# Design review: a minibinder against a bacterial Xre family DNA binding protein

A phenylalanine on a short helix of the target sits among the side chains of the starting binder, next to a target strand that pairs with one of the binder's own. The target is a bacterial Xre family DNA binding protein, possibly a single domain of it, and the binder is a 68-residue minibinder. All structures and effects on binding described here are computed predictions, not measurements.

Target sequence: MDKAKRKRLEARGWRIGMASEFLGLNPEEAALVEMKVRLSQALRARREARGLSQVALAKRLRSSQSRVAKMEAADQTVSIDLLLRGLVMLGATPRDIGKVLGRNSGVAA

Starting binder sequence: SLNFAELTFYLKPDGTEAEIVKPGGLPFDDDEVRAVAQLLAAAGRPPKEPLAREEDEDGAFLRARVVR

The two are predicted to dock like this:
């Protein structure tokens, strides 16, 4: 099945690759991107679990809804430091964060 | 709980578009679409338009269109 799609698309000049090839990332960059995505997902999950809106979280962070939305979207302009501060505000321990970051990654191949 | 390493990217020759496929051509749920969008945004290549769920004769995929 995958071979049939590959053949068809390669006949049209398309090629098969990985996420890092599409995104132009070296292994170090891919690792950081994966970590940022994991932290953003964890932040959204913790906010939702507490029944907080993005506005409510923004108030706790002395920030804006727009900034929180970017944090949860893993926007390139959002630092890992900012994501960690949001997680700690929502009760994440260093152990919790270590678990989020420590699972196996496919992006950092 | 999408594993990005298991995704296959079919890359358009000009680098502006990809068709992204899960193992076995399985459909993407809302959380998985969000995860792919987060991956693109974190890499500085946010999609020009929302990721589109599509299907062809080989199964389901996401179409991503990016600048450059």
């Amino acid at each position: 099945m995958d071979k049939a799609k590959r053949k068809r698309l390669e006949a049209r000049g398309w090629r098969i690759g990985m996420a890092s090839e599409f995104l132009g990332l070296n292994p170090e960059e891919a690792a950081l991107v994966e970590m940022k995505v994991r932290l953003s997902q964890a932040l959204r999950a913790r906010r939702e679990a507490r029944g907080l809106s993005q506005v409510a979280l923004a108030k706790r962070l002395r920030s804006s809804q727009s900034r929180v939305a970017k944090m949860e979207a893993a926007d390139q302009t959002v630092s890992i430091d900012l994501l960690l501060r949001g997680l700690v505000m929502l009760g994440a321990t260093p152990r919790d964060i270590g678990k989020v970051l420590g699972r196996n990654s496919g992006v950092a191949a | 709980s999408l594993n990005f390493a298991e995704l296959t990217f079919y890359l358009k020759p000009d680098g502006t578009e990809a068709e992204i496929v899960k193992p076995g051509g399985l459909p993407f749920d809302d959380d998985e679409v969000r995860a792919v969008a987060q991956l693109l945004a974190a890499a500085g290549r946010p999609p020009k338009e929302p990721l589109a769920r599509e299907e062809d004769e080989d199964g389901a995929f996401l179409r991503a269109r990016v600048v450059r």

The phenylalanine is target F22, and the paired target strand runs from R15 to G17. Each design makes one substitution in the best design so far, and only a substitution that improves on it is carried forward.

## 1. F4R

Binder F4, in a loop, rests against target E34, V37 and V107. Replacing it with arginine is predicted to be tolerated, with no gain over the starting design. The arginine forms a salt bridge with target E34 but leaves the valines and lies near the positive charges of target R38 and R103. These effects may cancel.

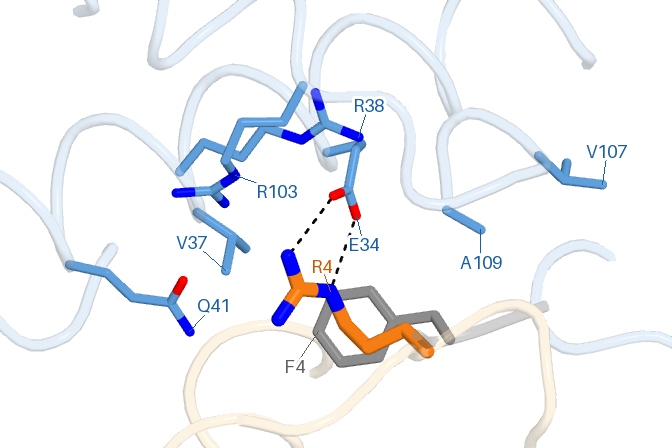
F4R, with the old side chain in gray, the new one in orange, and target residues including E34, V37, R38 and R103 in blue. These views use one predicted model apiece and draw its polar contacts as dashes; the text counts only contacts that most of the models share.

## 2. F9I

On the binder's first strand, F9 makes a backbone hydrogen bond with target G17 and lies against target M18, A19 and F22. Isoleucine here is expected to hurt. The hydrogen bond survives, but contact with target M18 goes, binder L40 and R45 lose their interactions with target F22, and binder A43 leaves target L25. The smaller, branched side chain probably fills this space less well than the ring.

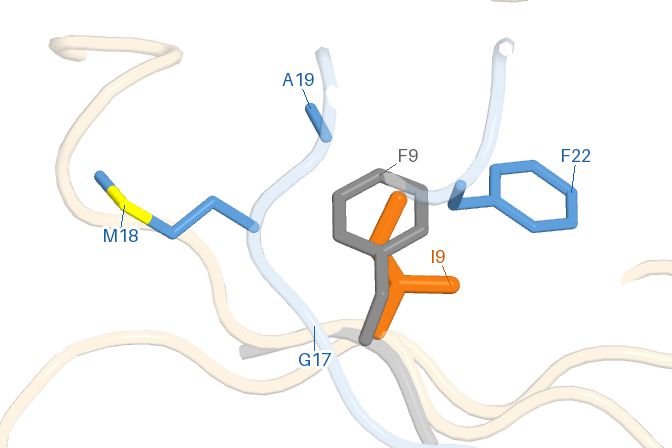
F9I beside target G17, M18, A19 and F22.

## 3. V66A

This design shortens binder V66, a loop residue touching target F22, to alanine. The substitution is predicted to be tolerated. The alanine has no stable target contact, and a few packing contacts disappear elsewhere, while binder L2 gains a backbone hydrogen bond with target V107. The valine appears to be dispensable.

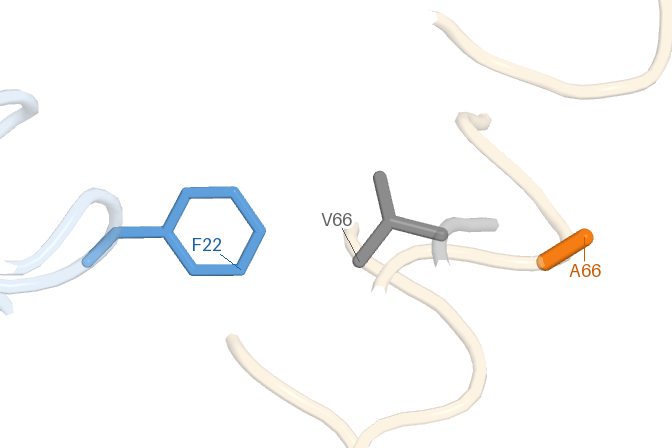
V66A beside target F22.

## 4. G25E

Binder G25 lies in a loop with no lasting contact with the target. Glutamate in its place is expected to neither help nor hurt. It also finds no steady partner, which probably explains why the added charge matters so little.

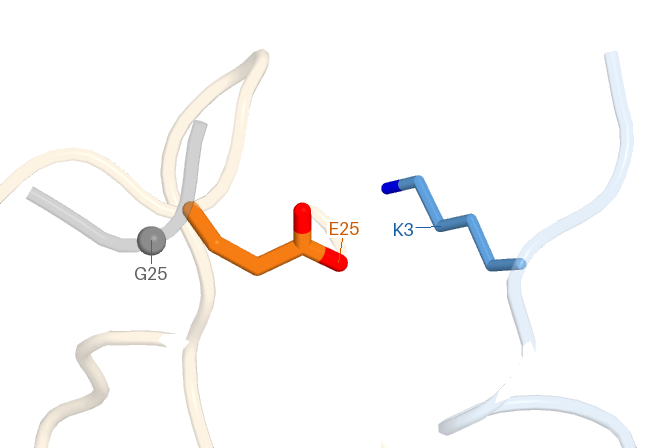
V-shaped

## 5. Y10F

Binder Y10, on the first strand, lies against target K5, R6 and L9, and phenylalanine removes only its hydroxyl. This is predicted to be tolerated. The ring keeps the same partners, and binder L11 picks up target E21. The hydroxyl seems to add little to what the ring provides.

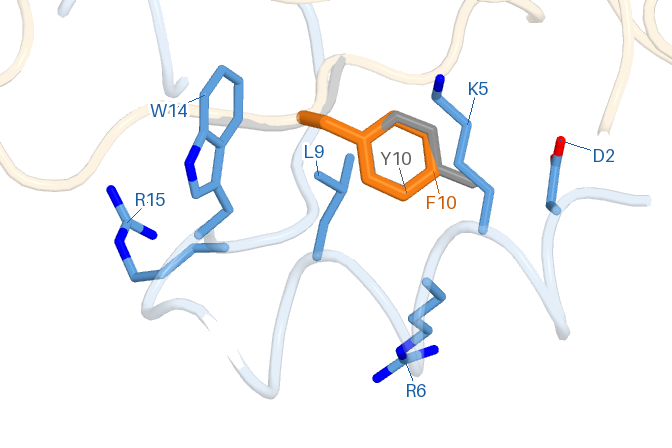
Y10F among target residues including K5, R6, L9 and W14.

## 6. L11M

Next along the strand, binder L11 makes a backbone hydrogen bond with target R15 and touches both that residue and target F22. Methionine here is predicted to be strongly advantageous, and this becomes the best design so far. It keeps those interactions and also reaches target I16 and E21. A longer, flexible nonpolar side chain probably covers more of the surface between the target's strand and the adjoining helix.

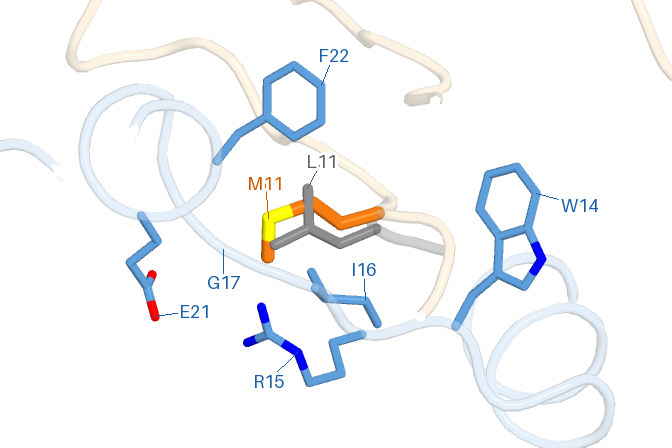
L11M with target residues including R15, I16, E21 and F22.

## 7. M11D

The newly placed binder M11, which spans target R15, I16, E21 and F22, is changed to aspartate. The substitution is predicted to be damaging, so methionine stays. The backbone hydrogen bond remains, but the side chain no longer reaches target I16 or E21, and binder F9, E17 and L40 also lose packing. Aspartate is probably too short, and its charge may be unwelcome beside an aromatic ring and a glutamate.

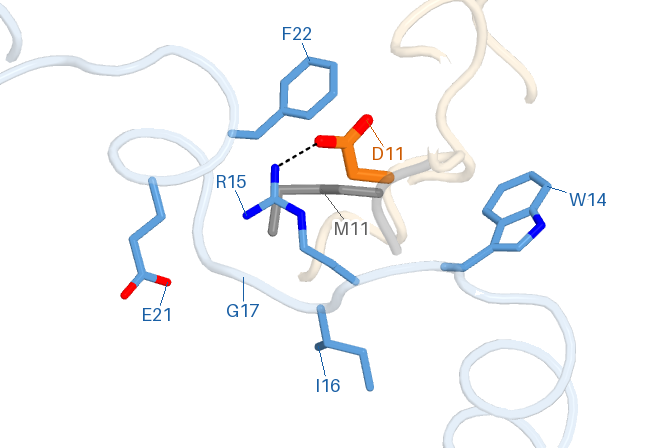
M11D with target residues including R15, I16, E21 and F22.

## 8. A41K

In the binder's helix, A41 forms a hydrogen bond with target Q76, backbone to backbone. Lysine is predicted to be tolerated here. The same bond persists and no new contact appears, consistent with an interaction that depends little on the side chain.

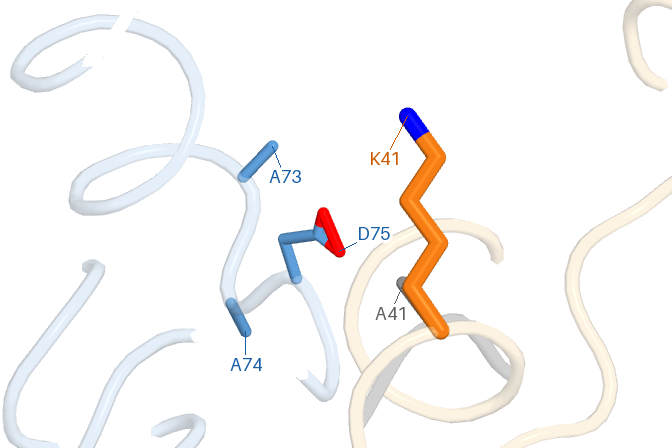
A41K near target A73, A74 and D75.

## 9. F61W

Binder F61, on the fourth strand, only grazes target K5. Enlarging it to tryptophan is expected to make little difference. The larger ring settles against target M1 and K5, but binder Y10 loses contact with target K5, and salt bridges are lost from binder D56 to target K5 and from binder E57 to target R8. The new packing may simply offset these losses.

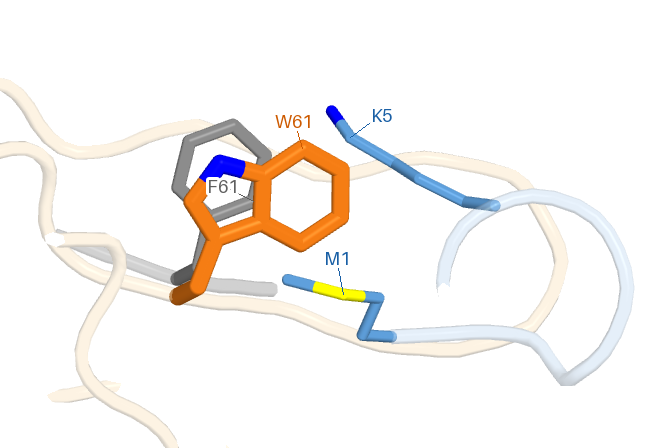
F61W beside target M1 and K5.

## 10. T8V

In the best design so far, binder T8 on the first strand lightly brushes target M1, I16 and G17. Valine, similar in shape but nonpolar, is predicted to be tolerated. It makes only glancing contact with target I16 and G17, probably too little for its greater hydrophobicity to count.

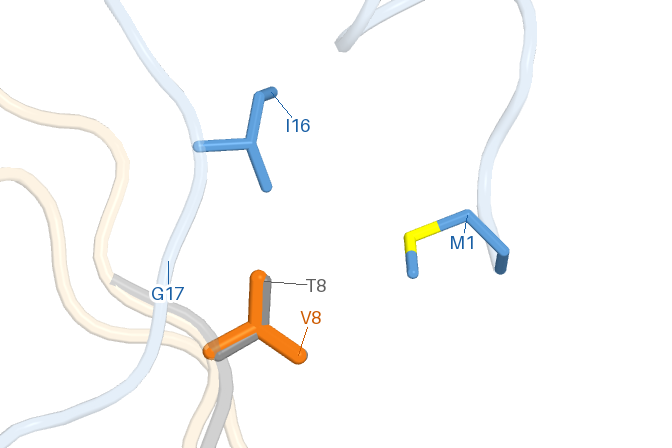
T8V near target M1, I16 and G17.

## 11. A18Q

Binder A18, on the second strand, sits directly against target F22. Glutamine at this position is predicted to be severely damaging. It loses that contact and merely skims target W14, while binder M11 loses its packing with target R15 and I16, and binder F9 leaves target M18. Contacts gained elsewhere do not compensate. The likely cause is that a space suited to a methyl group cannot take a longer polar side chain without disturbing its neighbors.

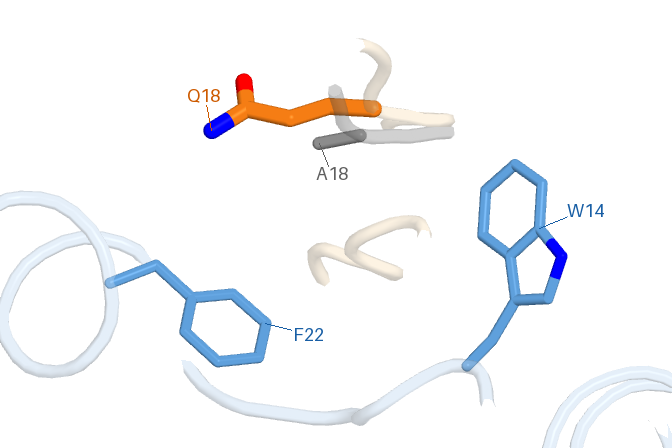
A18Q with target W14 and F22.

## 12. L39D

From the binder's helix, L39 makes a hydrophobic contact with target L23. Substituting aspartate is expected to hurt badly. The new side chain has only faint contact with target L23, V33 and V37, and binder F4 shifts from target V37 to target A19 and L23. A carboxylate among these nonpolar residues probably gives up favorable interactions with water without replacing the leucine's packing.

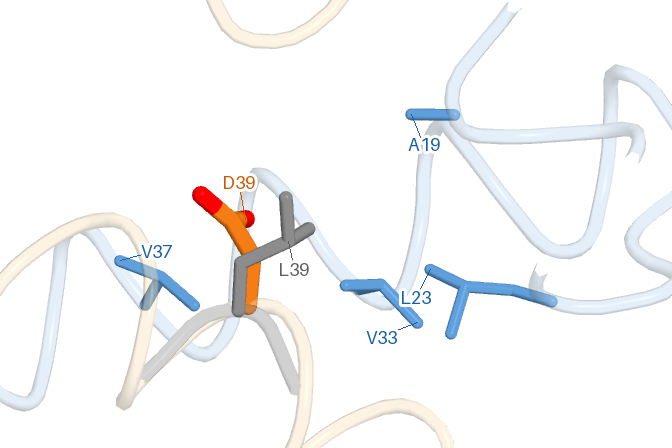
L39D among target A19, L23, V33 and V37.

## 13. F9Q

Binder F9, whose ring still meets target M18, A19 and F22, now becomes glutamine. The predicted effect is severely damaging. Glutamine keeps the backbone hydrogen bond with target G17 but packs only against target F22, and binder M11 loses its packing with target R15, I16 and E21. Together with the isoleucine result, this suggests that the large nonpolar ring both fills its own space and supports nearby contacts.

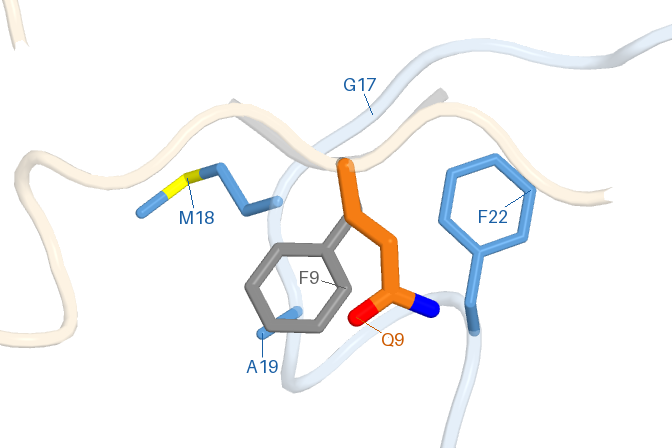
F9Q beside target G17, M18, A19 and F22.

## 14. G15A

Binder G15, in a loop, is just within reach of target F22. Adding a methyl group to make alanine is predicted to be tolerated. The alanine now rests on that ring, and binder M11 gains contact with target G17. The contacts do not explain why this extra packing brings no advantage.

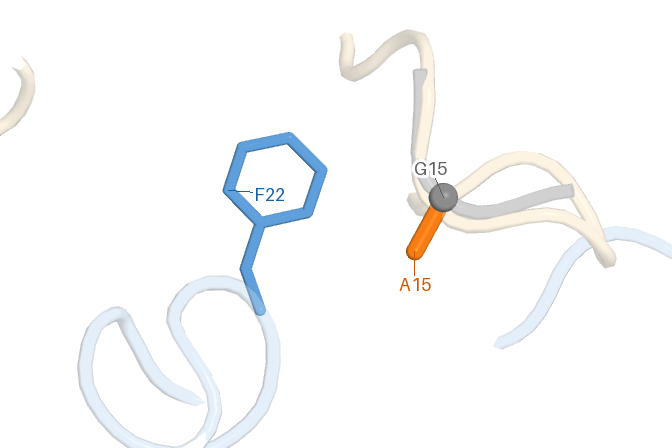
G15A beside target F22.

## 15. A41H

This design puts histidine at binder A41, the helix position whose backbone bonds to target Q76. It is expected to leave binding about the same. As with lysine, the hydrogen bond is retained and nothing is added, which supports the view that the backbone does the work here.

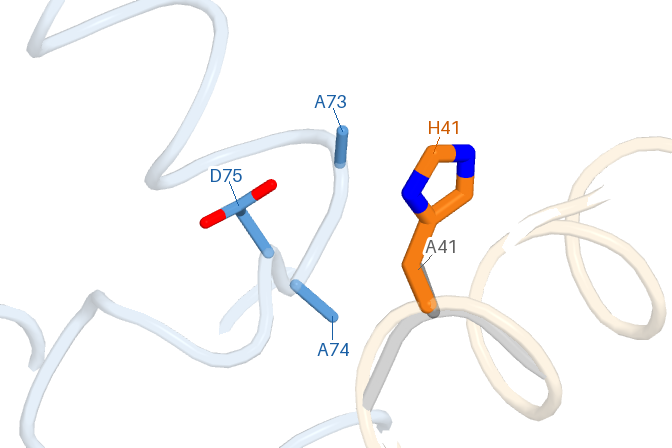
A41H near target A73, A74 and D75.

## 16. E17V

On the second strand, binder E17 lies against target W14. A change to valine is expected to hurt. Valine still touches the tryptophan, and binder Y10 now does too, while binder M11 loses contact with target E21. That loss might contribute, but these small shifts do not clearly account for the result.

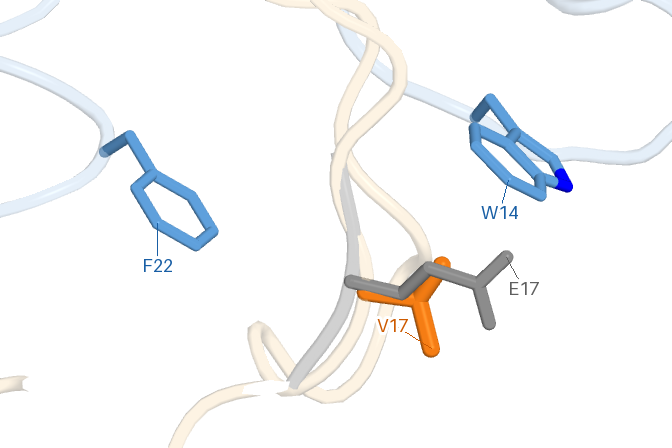
E17V with target W14 and F22.

## 17. E57R

Binder E57 belongs to an acidic loop and forms a salt bridge with target R8. Reversing its charge with arginine is predicted to be tolerated. The salt bridge gives way to a close approach of like charges, and binder L40 gains contact with target L23. Neighboring binder D56 and D58 still pair with target R8, which may make this glutamate redundant.

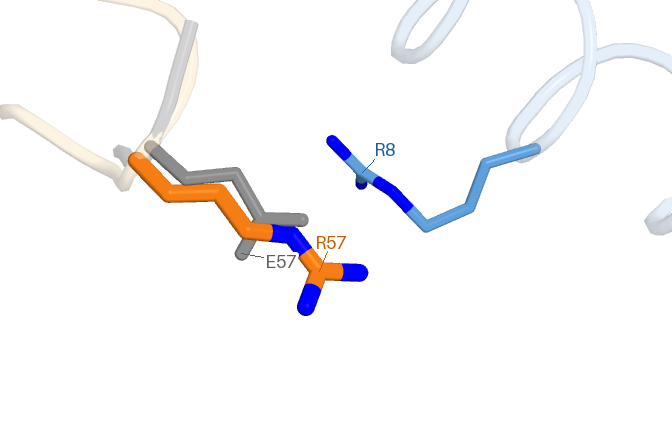
E57R beside target R8.

## 18. E55R

Binder E55, on the third strand, has no persistent contact with the target. Changing it to arginine is expected to have no appreciable effect. The arginine makes no stable contact either, so the position is probably too remote for its charge to matter.

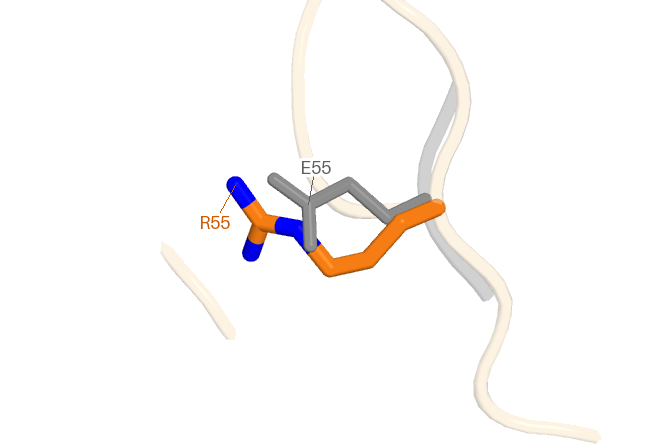
E55R, with no target residue close enough to be drawn.

## 19. M11W

Tryptophan replaces binder M11, which touches target R15, I16, E21 and F22. The substitution is predicted to be advantageous and is carried forward. Tryptophan keeps those partners and the backbone hydrogen bond with target R15, and adds target G17. Nearby, binder T8 gains packing with target I16, and binder Y10 with target W14. In exchange, binder F9 leaves target M18, binder P13 leaves target W14, and binder R45 loses its hydrogen bond to the backbone of target F22. The order at this position, from aspartate through leucine and methionine to tryptophan, suggests that a largely nonpolar side chain does better the more of this surface it reaches.

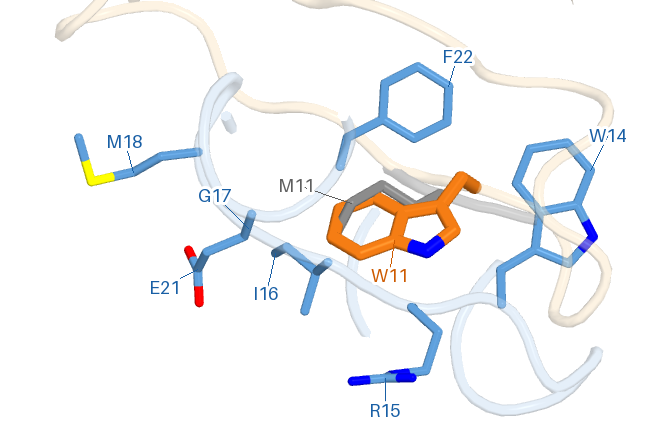
M11W with target residues including R15, I16, G17, E21 and F22.

## The final design

The best design overall differs from the start only by L11W, reached by way of methionine. The net change is predicted to be strongly advantageous, and the interface is modelled with confidence.

Final binder sequence: SLNFAELTFYWKPDGTEAEIVKPGGLPFDDDEVRAVAQLLAAAGRPPKEPLAREEDEDGAFLRARVVR

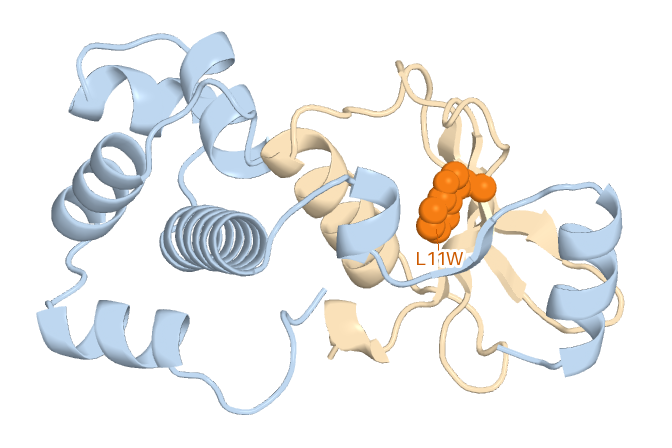
The final complex, with the target in pale blue, the binder in pale orange and the side chain introduced by L11W as orange spheres.

## What this target wants from a binder

The predictions favor a binder strand that pairs with target R15 and G17, combined with closely fitted nonpolar packing around target F22 and L23. Among the residues tried, that means tryptophan at binder position 11, phenylalanine at 9, a small alanine at 18 and leucine at 39. Glutamate is favored over valine at binder position 17, for reasons that remain unclear. In the final model, binder Q38, A41 and A42 also hydrogen bond to a second target patch that includes Q41, E72, A74 and Q76, and acidic binder residues pair with target K5 and R8, although most of these interactions are untested.

Binder positions 4, 8, 10, 15, 25, 41, 55, 57, 61 and 66 accept the individual substitutions tried, without predicted benefit. The changes to avoid, according to the predictions, lie mainly in the packed center: aspartate at binder position 11 or 39, loss of the ring at 9, and a longer polar side chain at 18.